Side-chain swaps in an antibody Fv against tubulin-specific chaperone A

The target is tubulin-specific chaperone A from Pancrustacea: MADPRIKQLRIKTGILKRTYKEKISYEKEAEQIQEKIRKMQEEGQEVYYIKKQDQLLQETQNVIPDTQKRLNAAYHDLKTLVETETELEEAEEYLAAKAVIEESASHITA

The starting Fv has a heavy chain (HC) and a light chain (LC), each numbered sequentially: VH: QITLKESGPTLVKPTQTLTLTCTFSGFSSFASLVEISWIRQPPGKALEWLASIDHDGDKDNNPSLKSRLTVTKDTSKNQVVLTMTNMDPVDTATYYCARSDSRGGQGGLFKVWGQGTLVTVSS VL: DIQMTQSPSSLSTSVGDRVTITCRASQGIDDALAWYQQKPGKAPKLLIYAASKLQSGVASRFSGSGSGTDFTFTISSLQPEDVATYFCQQYYYEPWTFGQGTKLEIK

The two are predicted to dock like this:
Amino acid sequence: MADPRIKQLRIKTGILKRTYKEKISYEKEAEQIQEKIRKMQEEGQEVYYIKKQDQLLQETQNVIPDTQKRLNAAYHDLKTLVETETELEEAEEYLAAKAVIEESASHITA
Amino acid sequence: QITLKESGPTLVKPTQTLTLTCTFSGFSSFASLVEISWIRQPPGKALEWLASIDHDGDKDNNPSLKSRLTVTKDTSKNQVVLTMTNMDPVDTATYYCARSDSRGGQGGLFKVWGQGTLVTVSS
Amino acid sequence: DIQMTQSPSSLSTSVGDRVTITCRASQGIDDALAWYQQKPGKAPKLLIYAASKLQSGVASRFSGSGSGTDFTFTISSLQPEDVATYFCQQYYYEPWTFGQGTKLEIK
Repeated sequence: MADPRIKQLRIKTGILKRTYKEKISYEKEAEQIQEKIRKMQEEGQEVYYIKKQDQLLQETQNVIPDTQKRLNAAYHDLKTLVETETELEEAEEYLAAKAVIEESASHITA
Repeated sequence: QITLKESGPTLVKPTQTLTLTCTFSGFSSFASLVEISWIRQPPGKALEWLASIDHDGDKDNNPSLKSRLTVTKDTSKNQVVLTMTNMDPVDTATYYCARSDSRGGQGGLFKVWGQGTLVTVSS
Repeated sequence: DIQMTQSPSSLSTSVGDRVTITCRASQGIDDALAWYQQKPGKAPKLLIYAASKLQSGVASRFSGSGSGTDFTFTISSLQPEDVATYFCQQYYYEPWTFGQGTKLEIK
């Protein structure tokens, strides 16, 4: 690898992309469990089974804050690199980094 | 219960293109955050990660081999396909596919492996 | 890329002995370290992940420790079926990289 900044772009893009996908997956899972609970209640299913689903929902929701913290950190780390290394703006790795930044931006809370 | 199996040619000539297929079963293919990777091991040497593809079709390649590798998937057939161009005798190795789940930052943790297939590259 | 260096490259010892293998990463990887067992002609089998957590179905004589750059894998009492090559692997960031392996034999 001739330019270490290209390597850093690739690494930080990967970290952001994986963390973003992880958070989105947990949010989707939480929504799906909530909908399943609502449907089970409408169907009059036994409280025991509904309670098991509620426990699963809580477990899923409990990992979101830490995942969000990791996501915010990965986002800002990559964004700083992209804003600093503008001379690389035509590089494939730079364009990929910008794309992931743009995709994840609306999910950043700090 | 989850199984992976590699298939493809066992002998290729230098400069030819290798195509290997990983067929998986035992669960809904490509659940969220699941990845299938290709990893090779030359005889008596360390394992080398080649490429990965995930549920969404996102791909990652080992940068040292990026220009030679293509990974694709066919979710209807529970298959992932590796194509590697311009084979050379140094590429002789056992090729594995492996499954990981990227939850909790474990994207590169390979919990389930295929049996592997030896590919020999020689004239 | 993160280089993984194992020591020793081979080891010959007796049934019942304690076995220790080390793995060093070229930079900090927190606890993102796995240990695999590979028997001749077989695929690797995951034994340890997160440096110290035992994979489901793995015998309790296998253990791991360490964080950062220095990691240790231990077999508390060697059994005949433990003859294999053992690899460490980092999963901190891509490319995922493996140690060169330690071949374990019984005297």

All structures and binding outcomes are computational estimates, and none has been measured.

The first candidate combines HC D56N in CDR-H2 with HC G104R in CDR-H3. In the parent sequence, meaning the best design so far, HC D56 forms a salt bridge with target K21, and HC G104 makes backbone hydrogen bonds to target E22 and Y26. Against the target, the variant is predicted to perform far worse than the parent sequence. No reliable pose emerges, and either the lost charge or the bulky arginine could be responsible.

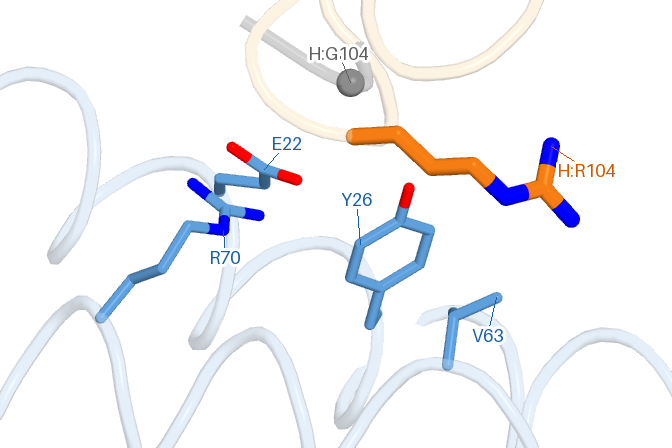
HC G104R is shown with target E22, Y26, V63 and R70, with the old residue gray, the new one orange and the target's residues blue. Only one of the repeated predictions is pictured each time, with dashes for its possible hydrogen bonds; the description keeps to bonds found in a majority of the models.

HC E35R reverses the charge of a CDR-H1 glutamate that pairs with target R18. Predicted binding by this variant trails far behind that of the parent sequence. Its placement is uncertain, but the swap probably turns attraction to target R18 into repulsion.

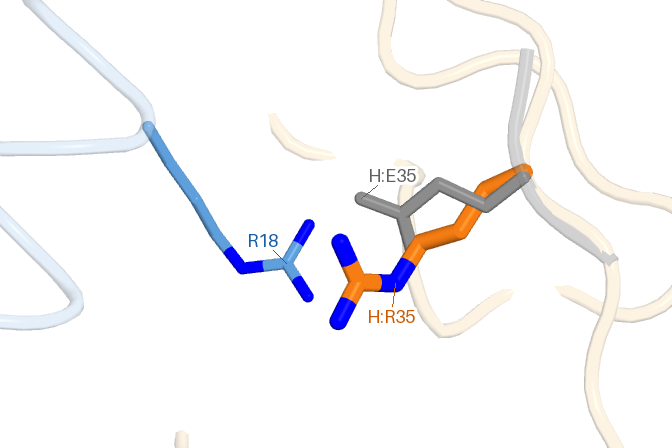
HC E35R is overlaid on the parent's pose beside target R18.

LC W96Q replaces a CDR-L3 tryptophan that lies against target R18. Following the swap, the complex is expected to be much less stable, and it has no well-defined pose. An aromatic ring offers arginine a broad face for stacking and cation-pi attraction, which glutamine presumably cannot replace.

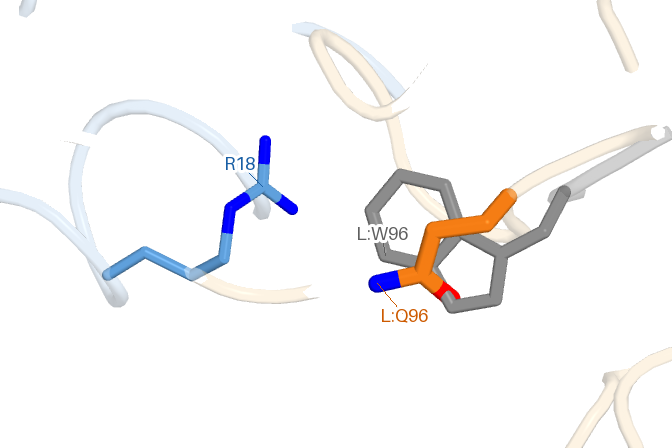
LC W96Q is shown with target R18.

HC S102F and HC G107P alter two CDR-H3 residues that graze target R18, the serine also brushing target E22. Modelling says the pair greatly weakens the interface. The new contacts cannot be assigned, though a large ring might crowd the site and proline might restrict a loop that needs glycine's flexibility.

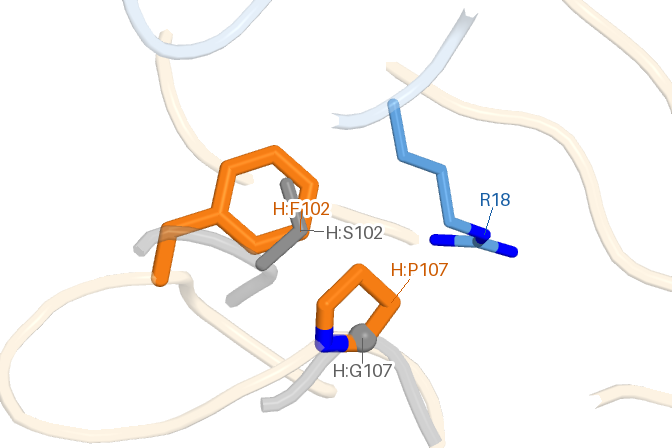
HC S102F and HC G107P are overlaid on the parent's pose near target R18.

The next candidate pairs HC L33V in CDR-H1 with LC Y93F in CDR-L3. The leucine rests on target K21, E22 and S25, and the tyrosine on target I11. The variant is predicted to perform far worse than the parent sequence. Valine shortens one side chain and phenylalanine removes a hydroxyl from the other, but with no dependable structure the cause stays open.

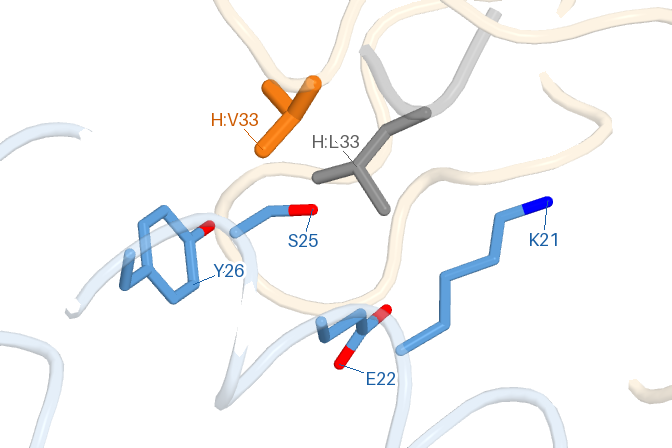
HC L33V is shown with target K21, E22, S25 and Y26.

HC D54T changes a CDR-H2 aspartate bridged to target K21, while HC G105N changes a CDR-H3 glycine in light contact with target E22 and R70. Computed binding falls far short of that of the parent sequence, without a clear binding geometry. Losing an acid beside target K21 is a plausible cause, although the glycine swap may contribute.

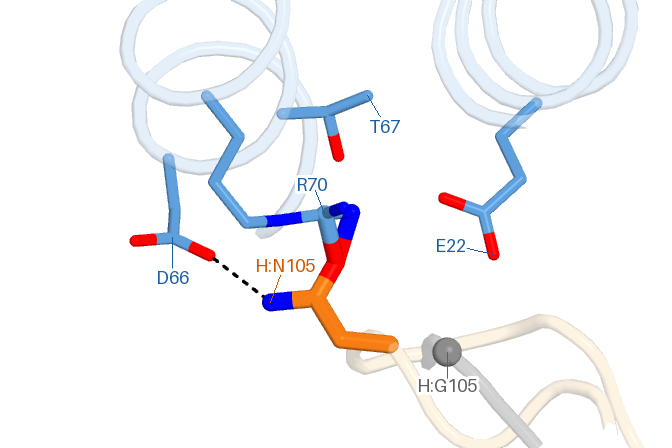
HC G105N is shown with target E22, D66, T67 and R70.

HC L33G removes the side chain lying on target K21, E22 and S25, and LC E94D shortens a CDR-L3 acid paired with target R18. Following these swaps, the complex is predicted to be far less stable and cannot be placed reliably. Aspartate keeps the charge but may lack the reach, an effect inseparable here from the loss of leucine.

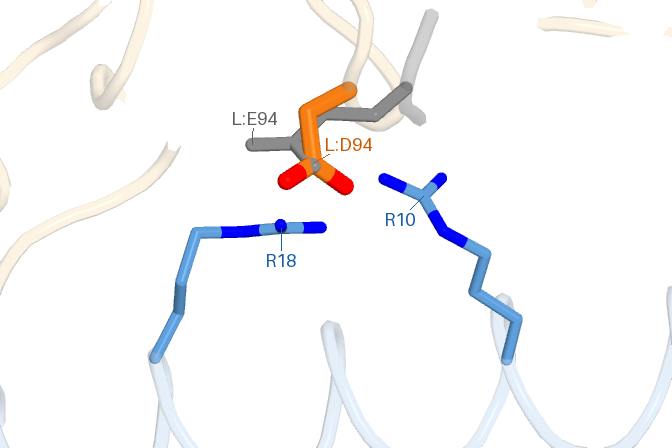
LC E94D is shown with target R10 and R18.

Another candidate couples LC E94D, again at the bridge to target R18, with HC R103Y. The CDR-H3 arginine lies against target Y26 and pairs with target E29. Modelling indicates a much weaker interface, with no trustworthy pose. Both salt bridges may suffer, and the repeated loss casts suspicion on LC E94D without isolating it.

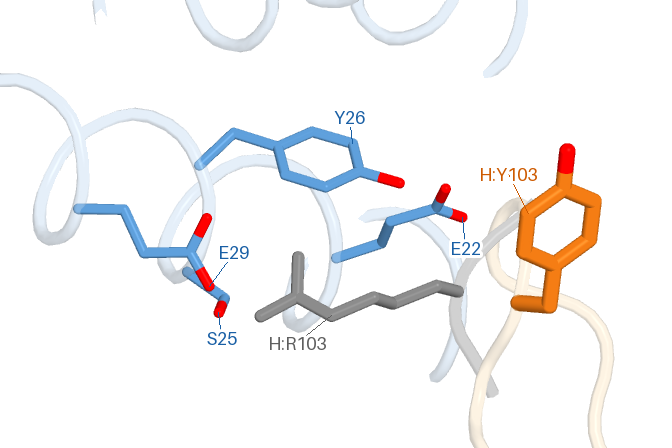
HC R103Y is overlaid on the parent's pose with target E22, S25, Y26 and E29.

HC L33I and LC Y93M revisit the leucine on target K21, E22 and S25 and the tyrosine on target I11. Against the target, this variant is expected to perform far worse than the parent sequence. No settled structure explains the result, but keeping both positions hydrophobic is apparently not enough.

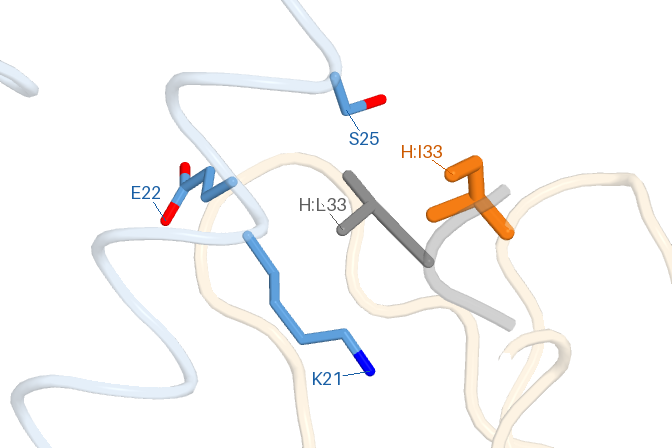
HC L33I is overlaid on the parent's pose with target K21, E22 and S25.

HC D60Y replaces a CDR-H2 aspartate bridged to target R18, and HC G104H replaces the glycine whose backbone bonds to target E22 and Y26. Predicted binding trails that of the parent sequence. The pose shifts, leaving HC Y60 against target R18 without a salt bridge and HC H104 only grazing target R70. HC S32 and HC L33 lose contacts with target S25 and E22, respectively. These losses seem to outweigh new contacts from HC S102 to target Y26 and from LC Y92 to target I15.

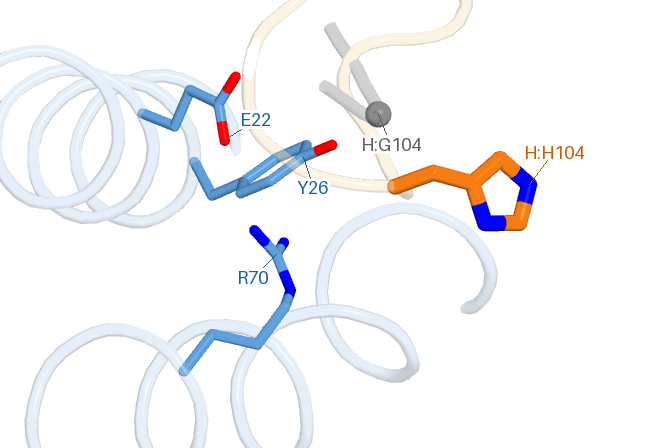
HC G104H is shown with target E22, Y26 and R70.

HC D60E and HC G104Y change the same partners of target R18 and of target E22 and Y26. Following these swaps, the modelled complex is more stable, and this candidate becomes the parent sequence. HC Y104 keeps the backbone bonds and adds packing against target V63, while HC E60 leaves target R18 and merely brushes target K17. HC G105 gains a backbone bond to target E22, and LC D1 a salt bridge to target R10. Covering the hydrophobic valine may explain the gain, though neither swap is tested alone.

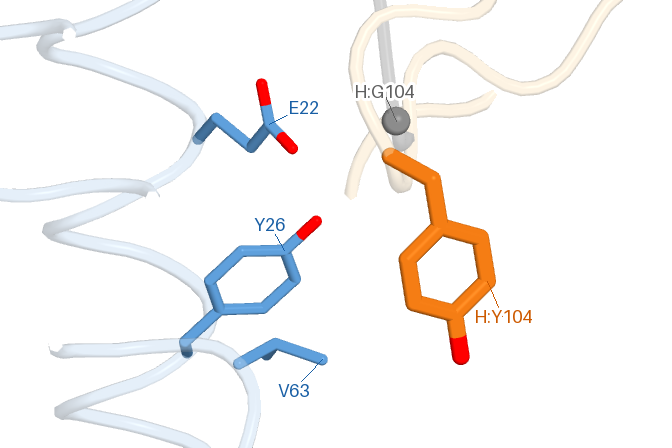
HC G104Y is shown with target E22, Y26 and V63.

HC E35Y and HC D58Y put tyrosines in place of the glutamate paired with target R18 and a CDR-H2 aspartate now bridging target K17 and K21. Modelling says the swaps severely weaken the interface and leave its geometry unresolved. Bulky neutral rings are probably poor substitutes for acids on this basic patch.

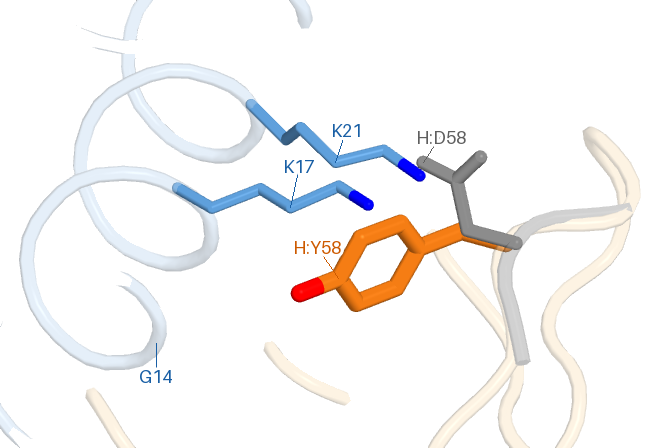
HC D58Y is overlaid on the parent's pose with target G14, K17 and K21.

LC Y93A trims the tyrosine that now contacts target I11 and I15. The variant is predicted to perform better than the parent sequence, and the swap is carried forward. Alanine still reaches both isoleucines. LC Y92 settles against target I15 and LC Q27 hydrogen-bonds to target Q8, although LC D1 loses its bridge to target R10. A small side chain may let neighboring LC residues fit more closely to the helix.

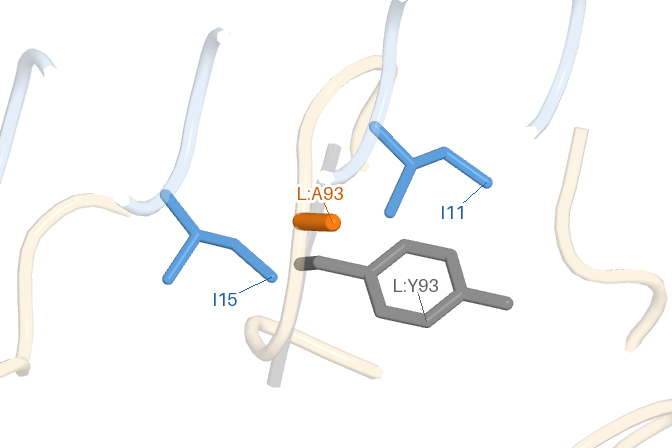
LC Y93A is shown with target I11 and I15.

HC L33H replaces the leucine now lying on target E22 and S25, and HC K59T alters a CDR-H2 residue with no persistent target contact. Computed binding surpasses that of the parent sequence, and both swaps are kept. HC H33 only skims target Y26, and HC T59 makes no lasting contact. HC S32 now lies against target S25 and E29, moving its hydrogen bond from the former to the latter. A bridge from HC E60 to target K17 and contact between HC P63 and target R10 are lost. The benefit may be indirect, since the swapped residues' own contacts do not explain it.

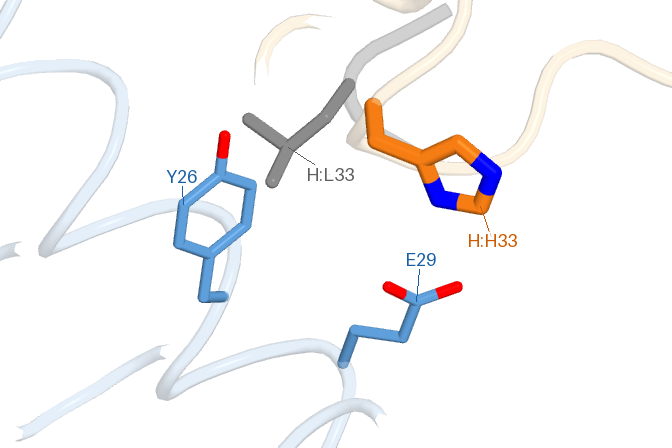
HC L33H is shown with target Y26 and E29, with the earlier binder overlaid on the new pose.

HC S32P changes that CDR-H1 serine beside target S25 and E29, and HC R103S shortens an arginine now resting on target Y26 and V63. Following these swaps, the complex is expected to be less stable. Proline touches target E29 without a hydrogen bond, while HC S103 hydrogen-bonds to target Y26 but lacks the arginine's packing. Either loss could account for the decline.

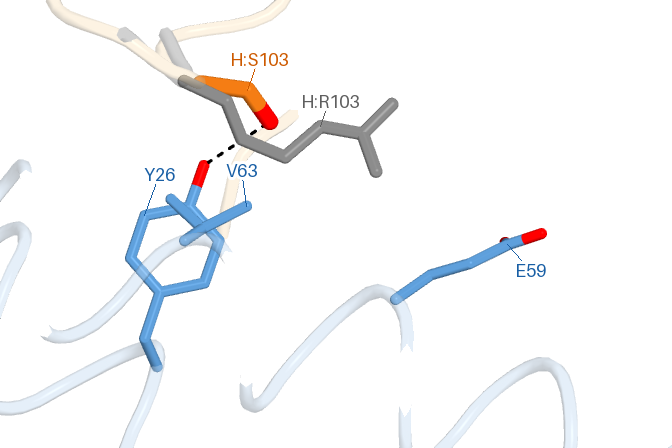
HC R103S is shown with target Y26, E59 and V63.

HC S102F replaces a serine that now contacts target E22 and hydrogen-bonds to target Y26, and LC Y92I replaces the CDR-L3 tyrosine on target I15. Modelling points to a far weaker interface. Phenylalanine still meets target E22 but loses the hydrogen bond, isoleucine scarcely reaches target I15, and HC S32 loses its packing. Both candidates containing HC S102F fare badly, suggesting that a small polar residue suits this site, though each carries a second swap.

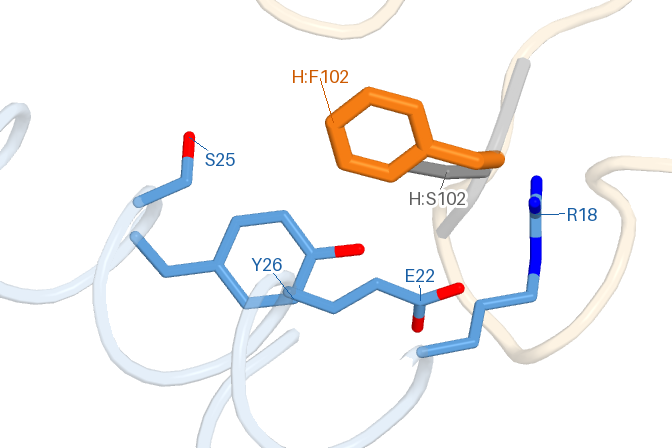
HC S102F is shown with target R18, E22, S25 and Y26.

HC R103I and HC G105W alter the arginine on target Y26 and V63 and the glycine grazing target R70. The variant is predicted to perform worse than the parent sequence. Tryptophan spreads over target D66, T67 and R70, and HC H33 and HC E60 gain contacts. However, isoleucine keeps only the packing against target Y26, losing the backbone bond there, and HC S32 releases target S25 and E29. The added surface apparently does not repay these losses.

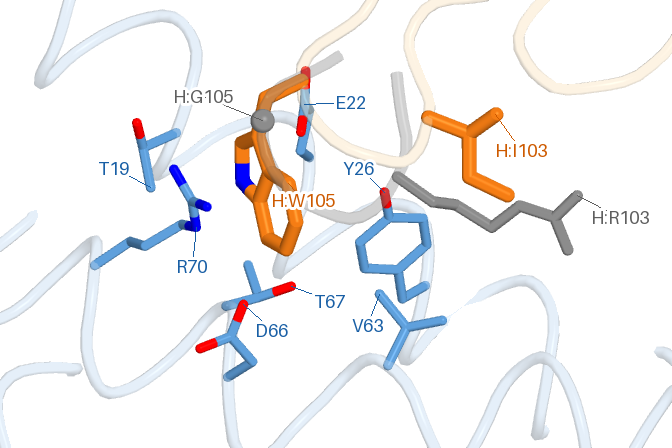
HC G105W and HC R103I are shown with target residues including Y26, V63, D66, T67 and R70.

HC S29L changes a CDR-H1 serine with no consistent target contact, and HC H33L restores leucine where histidine skims target Y26. Predicted binding trails that of the parent sequence. HC L29 makes no lasting contact, whereas HC L33 lies against target E22, S25 and Y26. Meanwhile HC S32 loses its packing on target S25, and HC S102 its hydrogen bond to target Y26, so the leucine's contacts may come at its neighbors' expense.

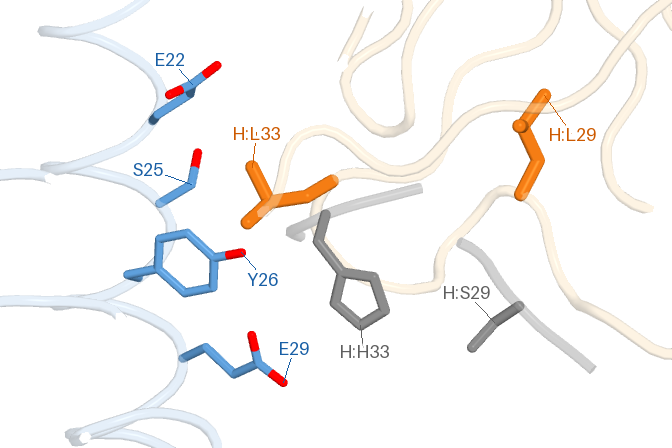
HC H33L and HC S29L are shown with target E22, S25, Y26 and E29.

The best design overall carries HC L33H, HC K59T, HC D60E, HC G104Y and LC Y93A. Its interface is modelled with confidence, and it is predicted to bind far better than the starting Fv.

Its sequence is: VH: QITLKESGPTLVKPTQTLTLTCTFSGFSSFASHVEISWIRQPPGKALEWLASIDHDGDTENNPSLKSRLTVTKDTSKNQVVLTMTNMDPVDTATYYCARSDSRYGQGGLFKVWGQGTLVTVSS VL: DIQMTQSPSSLSTSVGDRVTITCRASQGIDDALAWYQQKPGKAPKLLIYAASKLQSGVASRFSGSGSGTDFTFTISSLQPEDVATYFCQQYYAEPWTFGQGTKLEIK

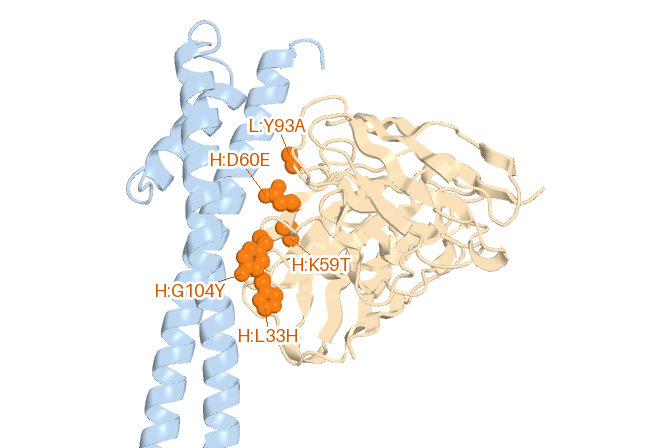
The whole complex is shown with the target pale blue, the binder pale orange and the side chains that differ from the start as orange spheres.

The predictions favor a binder that meets target R18 and K21 with acids. HC E35 and LC E94 pair with the arginine while LC W96 supplies an aromatic face, and HC D54, D56 and D58 surround the lysine. Single swaps support the roles of HC E35 and LC W96, whereas evidence for the others comes from paired swaps. The starting bridge from HC D60 to target R18 appears dispensable.

Around target E22, S25, Y26 and E29, the predictions favor small hydrogen-bonding side chains at HC S32 and S102, with histidine at HC 33 in the best combination. Large side chains at HC R103 and Y104 together cover target Y26, V63 and D66. At target I15, the favored arrangement is aromatic LC Y92 beside small LC A93, with LC D1 and Q27 hydrogen-bonding to target K7 and Q8.

The predictions disfavor reversing, neutralizing or shortening the core acids, removing the LC W96 ring, and placing phenylalanine at HC 102. Extra packing also appears unhelpful when it costs existing hydrogen bonds to target Y26.